User: The target is a GNAT family acetyltransferase from Azotobacter: MIRIERLGKDTPRSGFDCGDAALDDFISRYALQQQSRQLSRCYVALSREGRLAGFYTLSAASIAFEELPEDLGKRLPRYPLPAIRLGRFAVAREYQGQGLGRDMLAHALRRVVEAADIIGIAFVLVDAKHEHAARFYRRLGFVPLLERPLTLVLPLATLAQAL

The starting minibinder is: MESLEDFIERQKKENPGDYKKIADEALKFIKEHSKQKYSDKDLGLLAKVMKKAGMSEEEARDKMKEYMPNNEEEQSRFNVYLLLLYSR

The predicted pose of the binder on its target:
Amino acid sequence: MIRIERLGKDTPRSGFDCGDAALDDFISRYALQQQSRQLSRCYVALSREGRLAGFYTLSAASIAFEELPEDLGKRLPRYPLPAIRLGRFAVAREYQGQGLGRDMLAHALRRVVEAADIIGIAFVLVDAKHEHAARFYRRLGFVPLLERPLTLVLPLATLAQAL
Amino acid sequence: MESLEDFIERQKKENPGDYKKIADEALKFIKEHSKQKYSDKDLGLLAKVMKKAGMSEEEARDKMKEYMPNNEEEQSRFNVYLLLLYSR
Repeated sequence: MIRIERLGKDTPRSGFDCGDAALDDFISRYALQQQSRQLSRCYVALSREGRLAGFYTLSAASIAFEELPEDLGKRLPRYPLPAIRLGRFAVAREYQGQGLGRDMLAHALRRVVEAADIIGIAFVLVDAKHEHAARFYRRLGFVPLLERPLTLVLPLATLAQAL
Repeated sequence: MESLEDFIERQKKENPGDYKKIADEALKFIKEHSKQKYSDKDLGLLAKVMKKAGMSEEEARDKMKEYMPNNEEEQSRFNVYLLLLYSR
């Protein structure tokens, strides 16, 4: 059974291979440092044997009002809007195609709802690497920002109704 | 006009514990009221009922495409509820 938890200093991080060198380098070299500096929160998916199967990060973000599609900007103030970025998201090659990515996304969205209970957060924000990934998020209700079609947002109001 | 939420709650009273029947009636309601807009709450409740009825995530998604074929936005919002309900 895969479990998802916060990155700790004892979390195994060497040898991770998701097929993207930047993401592989991030978890092995930078994730713990960024977490200790309060720049992000990293969550790791671990196998029953303790192997690193995947990870994602959450960090604070803001959205310029002018980037929002008209429908999403109604009734919102015209200043930068608070958001949470689901920034980095990776599944190890040997665990790909097994539904782990969907489980990790659901886990992340639940963490966003919990955070929104403590501080004001209007959107969750994702950066899709390419159009195929962007289509995946659009099918889940995410909407692209104006002039940044690979950056997509989901209103907290929509997400909170699911729970 | 009766909301989907109100309709489902009435079906729960008329068919207690029979979530297959409740899901079927909710889908008929959607088909018979094809011009009605559904709130996030309506869609979330529908997803819960369909899961309790024993539908797989794929079956629930396919049923929504079948019964609400011309509303991609509502289908997309429905899909996030399926993700949250069916994921571990």

Where do they meet?

Expert: All the structures and binding outcomes here come from prediction, not measurement. The binder ends at position 88, so any higher number belongs to the target. The site is a hydrophobic patch including L105, A106, L109, L140 and L159, bordered by R102, R110, R139 and the target's C-terminal end.

The binder's fifth helix lays L83 and L84 on this patch, with Y81 against Q161 and A162. From its third helix, D40 hydrogen-bonds to T158, and from its fourth, E57 forms a salt bridge with R102.

User: True or false: K41T/E57Q/L83W/S87K strengthens predicted binding.

Expert: False; predicted binding gets far weaker than the start's, with no reliable placement on the target. E57Q removes the charge that pairs with R102, and tryptophan may be too bulky for the spot L83 fills, though neither is tested alone.

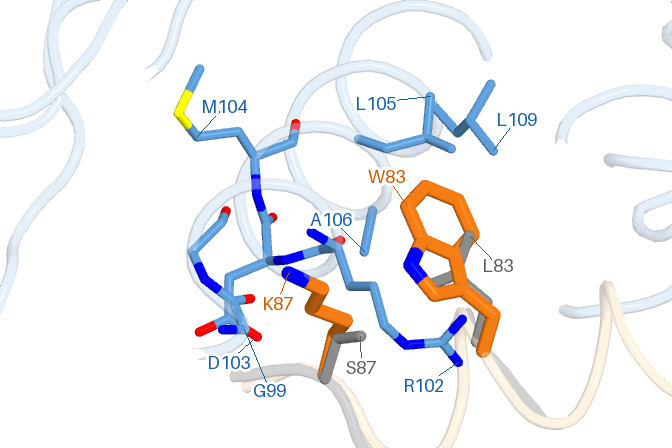
L83W and S87K are overlaid on the starting pose near target R102, L105 and A106, with old side chains gray, new ones orange and target residues blue. In every panel, a dashed line is a polar contact in that particular model; the text counts only contacts that most of the models share.

User: Would E58K/M64L/M68L/Y81F bind any differently from the start?

Expert: Yes, more strongly, by prediction. Positions 58, 64 and 68 make no lasting target contact before or after. F81 gives up tyrosine's hydrogen bond to the T158 backbone but rests against T158, Q161 and A162, while binder L84 gains L109 and A162. Nonpolar packing may matter more than that bond, although the mutations share the credit. All four carry forward in the current lead.

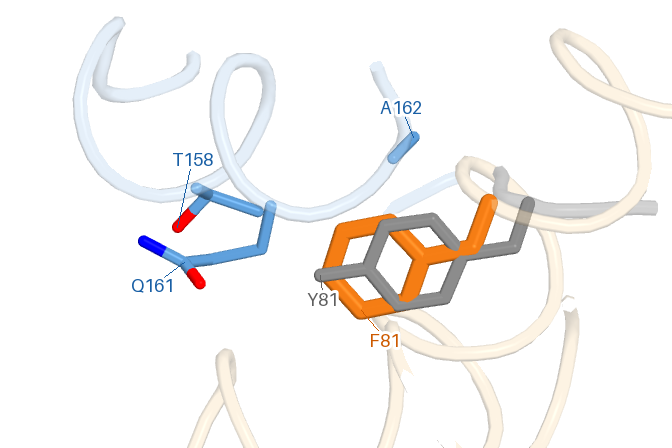
Y81F is shown beside target T158, Q161 and A162.

User: Does G44L/F81E improve binding, or is it a liability?

Expert: It's a severe predicted liability, leaving no trustworthy pose. Glutamate puts a charge where F81 packs, which probably costs favorable contact with water. Leucine may also crowd Q161, which G44 only grazes from the third helix.

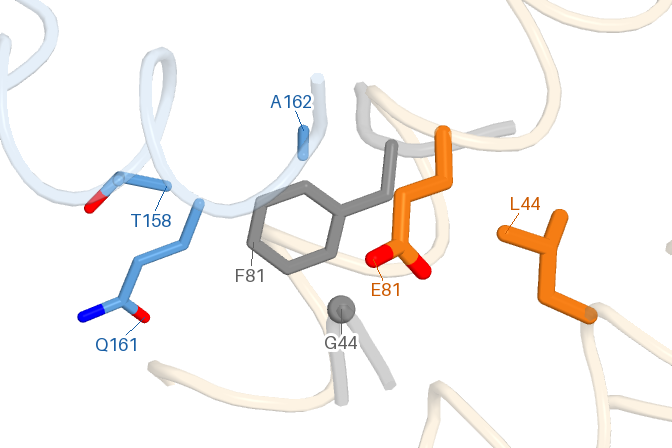
F81E and G44L appear with target T158, Q161 and A162.

User: True or false: K41S/K48I/L83H/R88M would boost affinity.

Expert: False; computed affinity drops sharply, and the binder's position becomes uncertain. In the current lead, K41 touches Q161, K48 hydrogen-bonds to the L163 backbone, and L83 lies against R102, L105 and A106. Isoleucine cannot make that bond, and histidine may be too polar to replace L83.

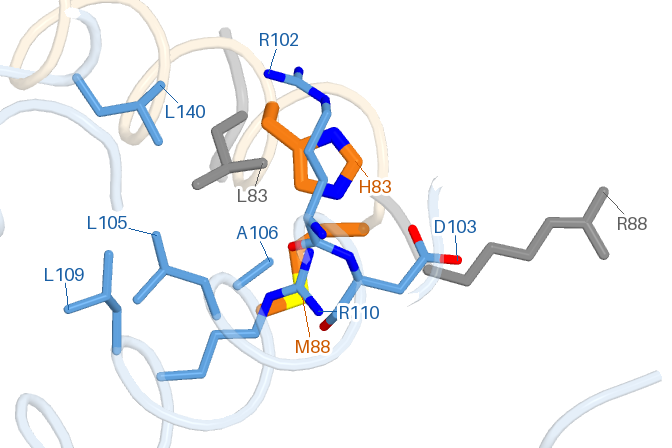
R88M and L83H are overlaid on the earlier pose near target R102, A106 and R110.

User: Would S76G/F81I bind any differently from the current lead?

Expert: Yes, it is predicted to bind more strongly. G76 loses serine's contacts with R138 and R139 but keeps a backbone-to-backbone hydrogen bond with G141. I81 touches the same residues as F81. Nearby, binder V80 gains L140 and L154, and L84 gains L159, so the smaller side chains may let the fifth helix settle closer. Both mutations join the current lead.

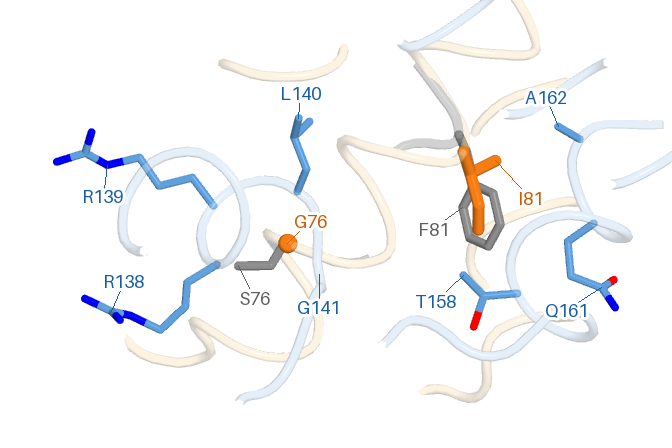
F81I and S76G are shown with target R138 through G141, T158, Q161 and A162.

User: Is D40L/G76Y/R77H/V80M an improvement or a liability?

Expert: A liability, as modelled. L40 loses the hydrogen bond to T158, and Y76 trades the G141 bond for packing against R138 and R139. M80 reaches L109, L159 and A162, but binder I81 leaves T158 and Q161. The new packing apparently fails to repay those losses.

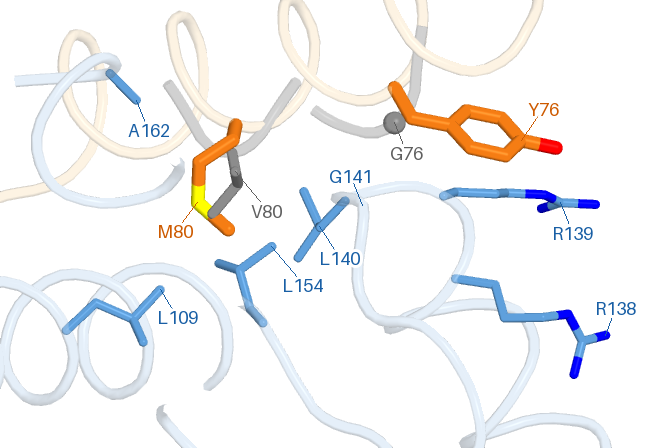
V80M and G76Y appear among target L109, R138, R139, L140 and G141.

User: True or false: K41M/K48Y/R77W/L83Y strengthens binding.

Expert: False; expected binding is much weaker, and no dependable pose emerges. Aromatic rings replace K48 at L163, R77 at T158 and L83 at A106, perhaps adding more bulk than the site accommodates.

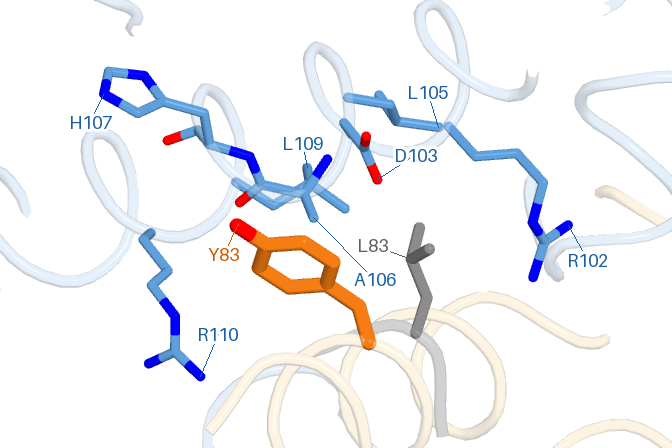
L83Y is overlaid on the earlier pose beside target R102, L105 and A106.

User: Would N71S/V80A make any difference to binding?

Expert: No, essentially none is predicted. Loop position 71 has no stable target contact either way. A80 only brushes L140 and L154, where valine packs, while binder L83 picks up L140 and may compensate. The current lead keeps N71 and V80.

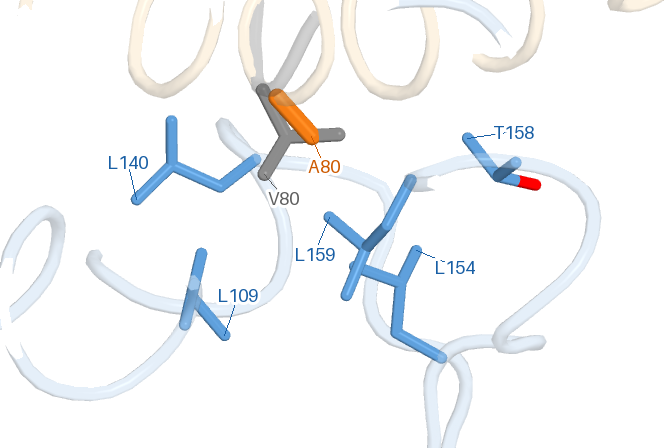
V80A is shown facing target L140, L154 and L159.

User: Does D40E/E57L/R77Y/L84M improve binding, or is it a liability?

Expert: It's a major liability in the prediction, which cannot place the binder with confidence. E57L removes the salt-bridge partner of R102, while the other mutations alter residues holding T158 and the hydrophobic patch. Any of these could contribute.

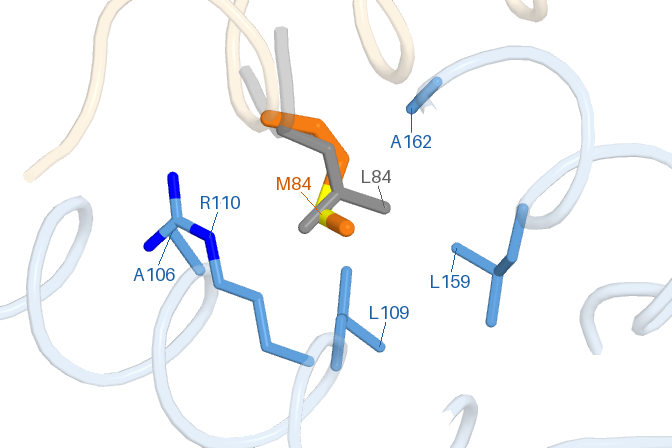
L84M appears with target L109, R110, L159 and A162.

User: True or false: D40E/K48D/E57F/L84F would raise affinity.

Expert: False; modelled affinity falls steeply, and the pose shifts. F84 adds A106 and L163 to leucine's contacts, but positions 40 and 48 lose their hydrogen bonds, F57 merely leans on R102, and the G141 bond disappears. Broader hydrophobic contact seems a poor substitute for these polar anchors.

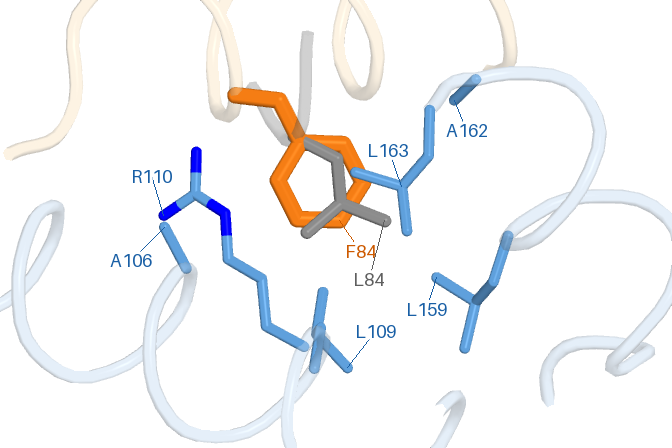
L84F is shown among target A106, L109, R110, L159, A162 and L163.

User: Would I81L/L83R change how strongly the binder holds on?

Expert: Yes, predicted binding is far weaker, with no clear pose. Arginine at 83 would bring positive charge beside target R102 and the nonpolar L105 and A106. That is a plausible cause, but the altered shape at 81 may also matter.

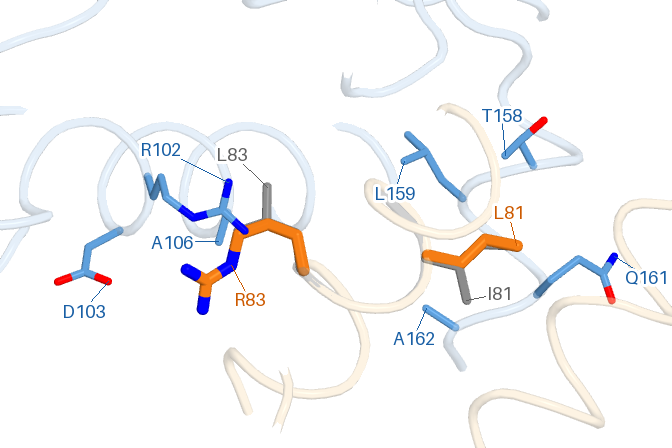
L83R and I81L are overlaid on the earlier pose near target R102, A106, T158 and A162.

User: Does R61D/I81T/L83V/S87A help binding or hurt it?

Expert: It hurts predicted binding badly, even though R61D removes a positive charge close to target R102. T81 retains only A162, the shorter V83 no longer reaches L105, and binder V80 leaves L140 and L154. Lost packing probably outweighs any relief from repulsion.

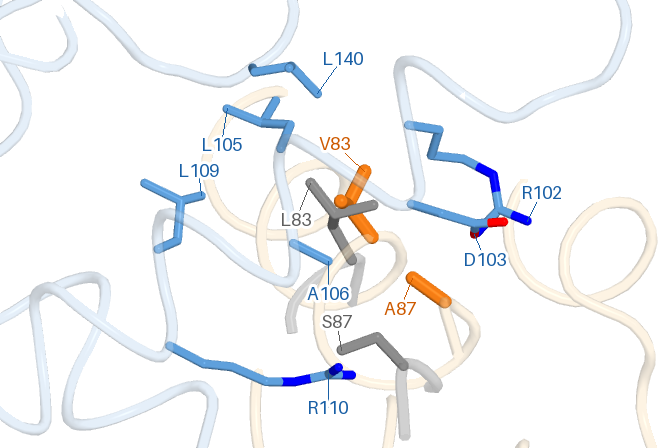
L83V and S87A appear with target R102, D103, L105, A106 and R110.

User: True or false: N79S/I81L/L84Q/L85Y tightens binding.

Expert: False; computed binding weakens greatly, and the pose is unresolved. Glutamine puts a polar amide where L84 meets L109 and L159, and serine may be too short to keep N79's hydrogen bond to the R139 backbone.

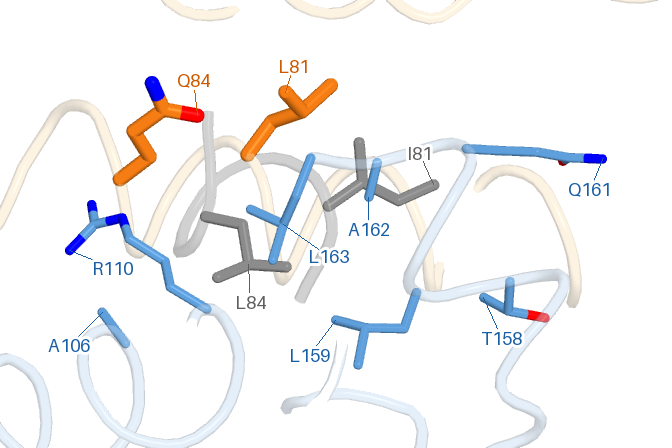
L84Q and I81L are shown near target R110, T158, L159 and A162.

User: Would Y38P/Y67K/G76S/I81F bind any differently from the current lead?

Expert: Yes, more weakly, according to the prediction. Positions 38 and 67 have no persistent target contact in either design. S76 recovers R138 and R139, and F81 keeps isoleucine's partners, but binder V80 loses L140 and L154. This reversal supports the idea that G76 and I81 seat the helix better, without separating their effects.

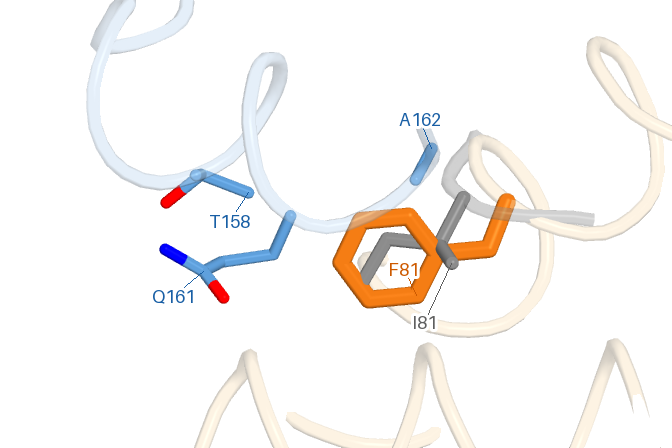
I81F appears beside target T158, Q161 and A162.

User: Does D40S/K48W/L83Q/L84M improve binding, or is it a liability?

Expert: It's a large predicted liability, with no convincing placement. Both central leucines change, along with the residues bonding to T158 and L163. Polar glutamine at 83 likely suits L105 and A106 poorly.

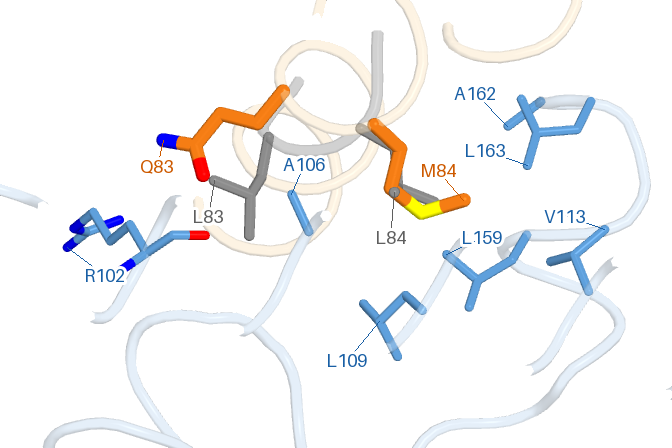
L84M and L83Q are shown with target R102, A106, L109 and L159.

User: True or false: K48I/V80M would boost affinity.

Expert: False; expected affinity goes far down. I48 loses the hydrogen bond to L163. M80 extends to L109, F142 and L159, yet G76 loses its G141 bond, and D40 and I81 stop packing against T158. Both designs containing M80 lose the G141 bond, so methionine may prop the helix out of position.

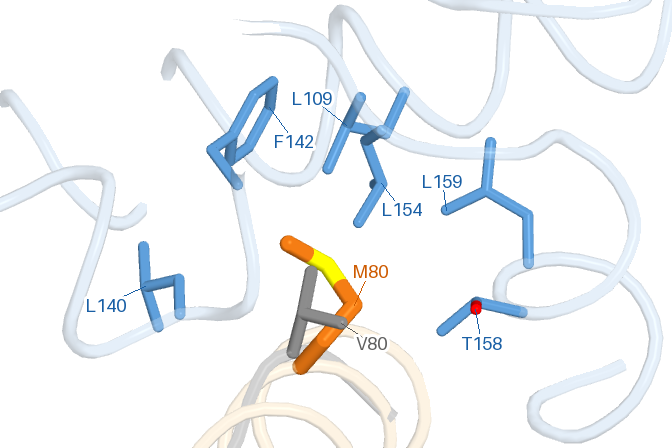
V80M appears among target L109, L140, F142, L154 and L159.

User: Would I81R/L84A leave binding any different?

Expert: Yes, much weaker as modelled, and the pose moves. A84 keeps its backbone bond to R110 but loses all of leucine's packing. R81 hydrogen-bonds to the Q161 backbone, while D40 and K48 lose their own bonds. Nonpolar bulk at 81 and 84 may help hold those outer contacts in place.

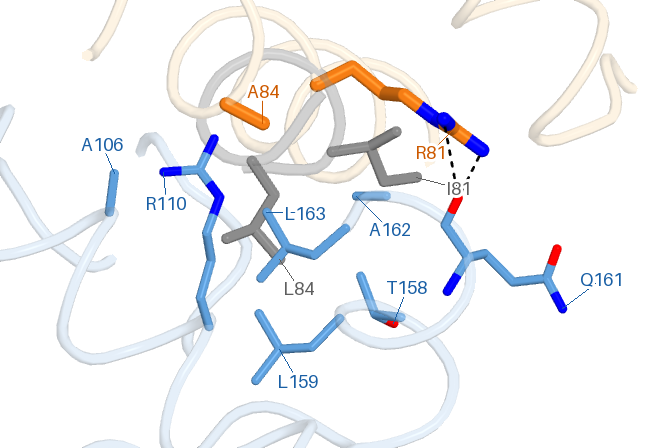
L84A and I81R are shown with target R110, L159, Q161 and A162.

User: Which design comes out best overall?

Expert: The one carrying E58K/M64L/M68L/S76G/Y81I, which has a confidently modelled interface and is predicted to bind far better than the start: MESLEDFIERQKKENPGDYKKIADEALKFIKEHSKQKYSDKDLGLLAKVMKKAGMSEKEARDKLKEYLPNNEEEQGRFNVILLLLYSR

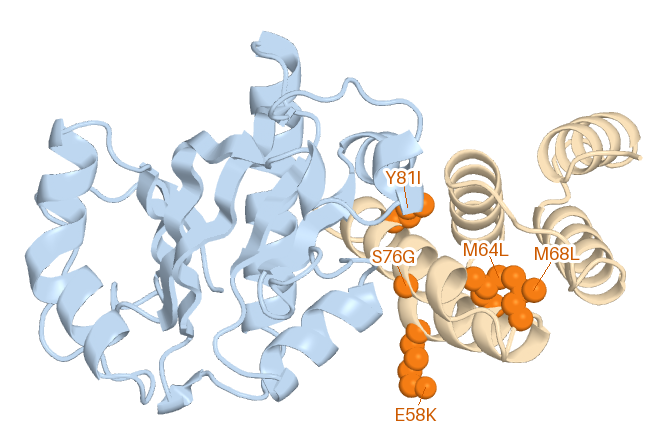
The whole final complex shows the target in pale blue and the binder in pale orange, with side chains that differ from the start as orange spheres.

User: What does this target want from a binder?

Expert: The predictions favor a helix with medium-sized aliphatic side chains: L83 against target R102, L105 and A106, L84 against L109, L159 and A162, and I81 against T158, Q161 and A162. Small residues suit the neighboring positions, with glycine at 76 beside G141 and valine or alanine at 80.

Around that core, they favor keeping the polar links from binder D40 to T158, K48 to L163, E57 to R102 and N79 to R139. They disfavor designs with charged or polar residues at 81, 83 or 84, aromatic rings at 83, shortened side chains at 83 or 84, or methionine at 80. Because the mutations always come in groups, these preferences are inferences, but added bulk repeatedly fails to pay when the surrounding hydrogen bonds are lost.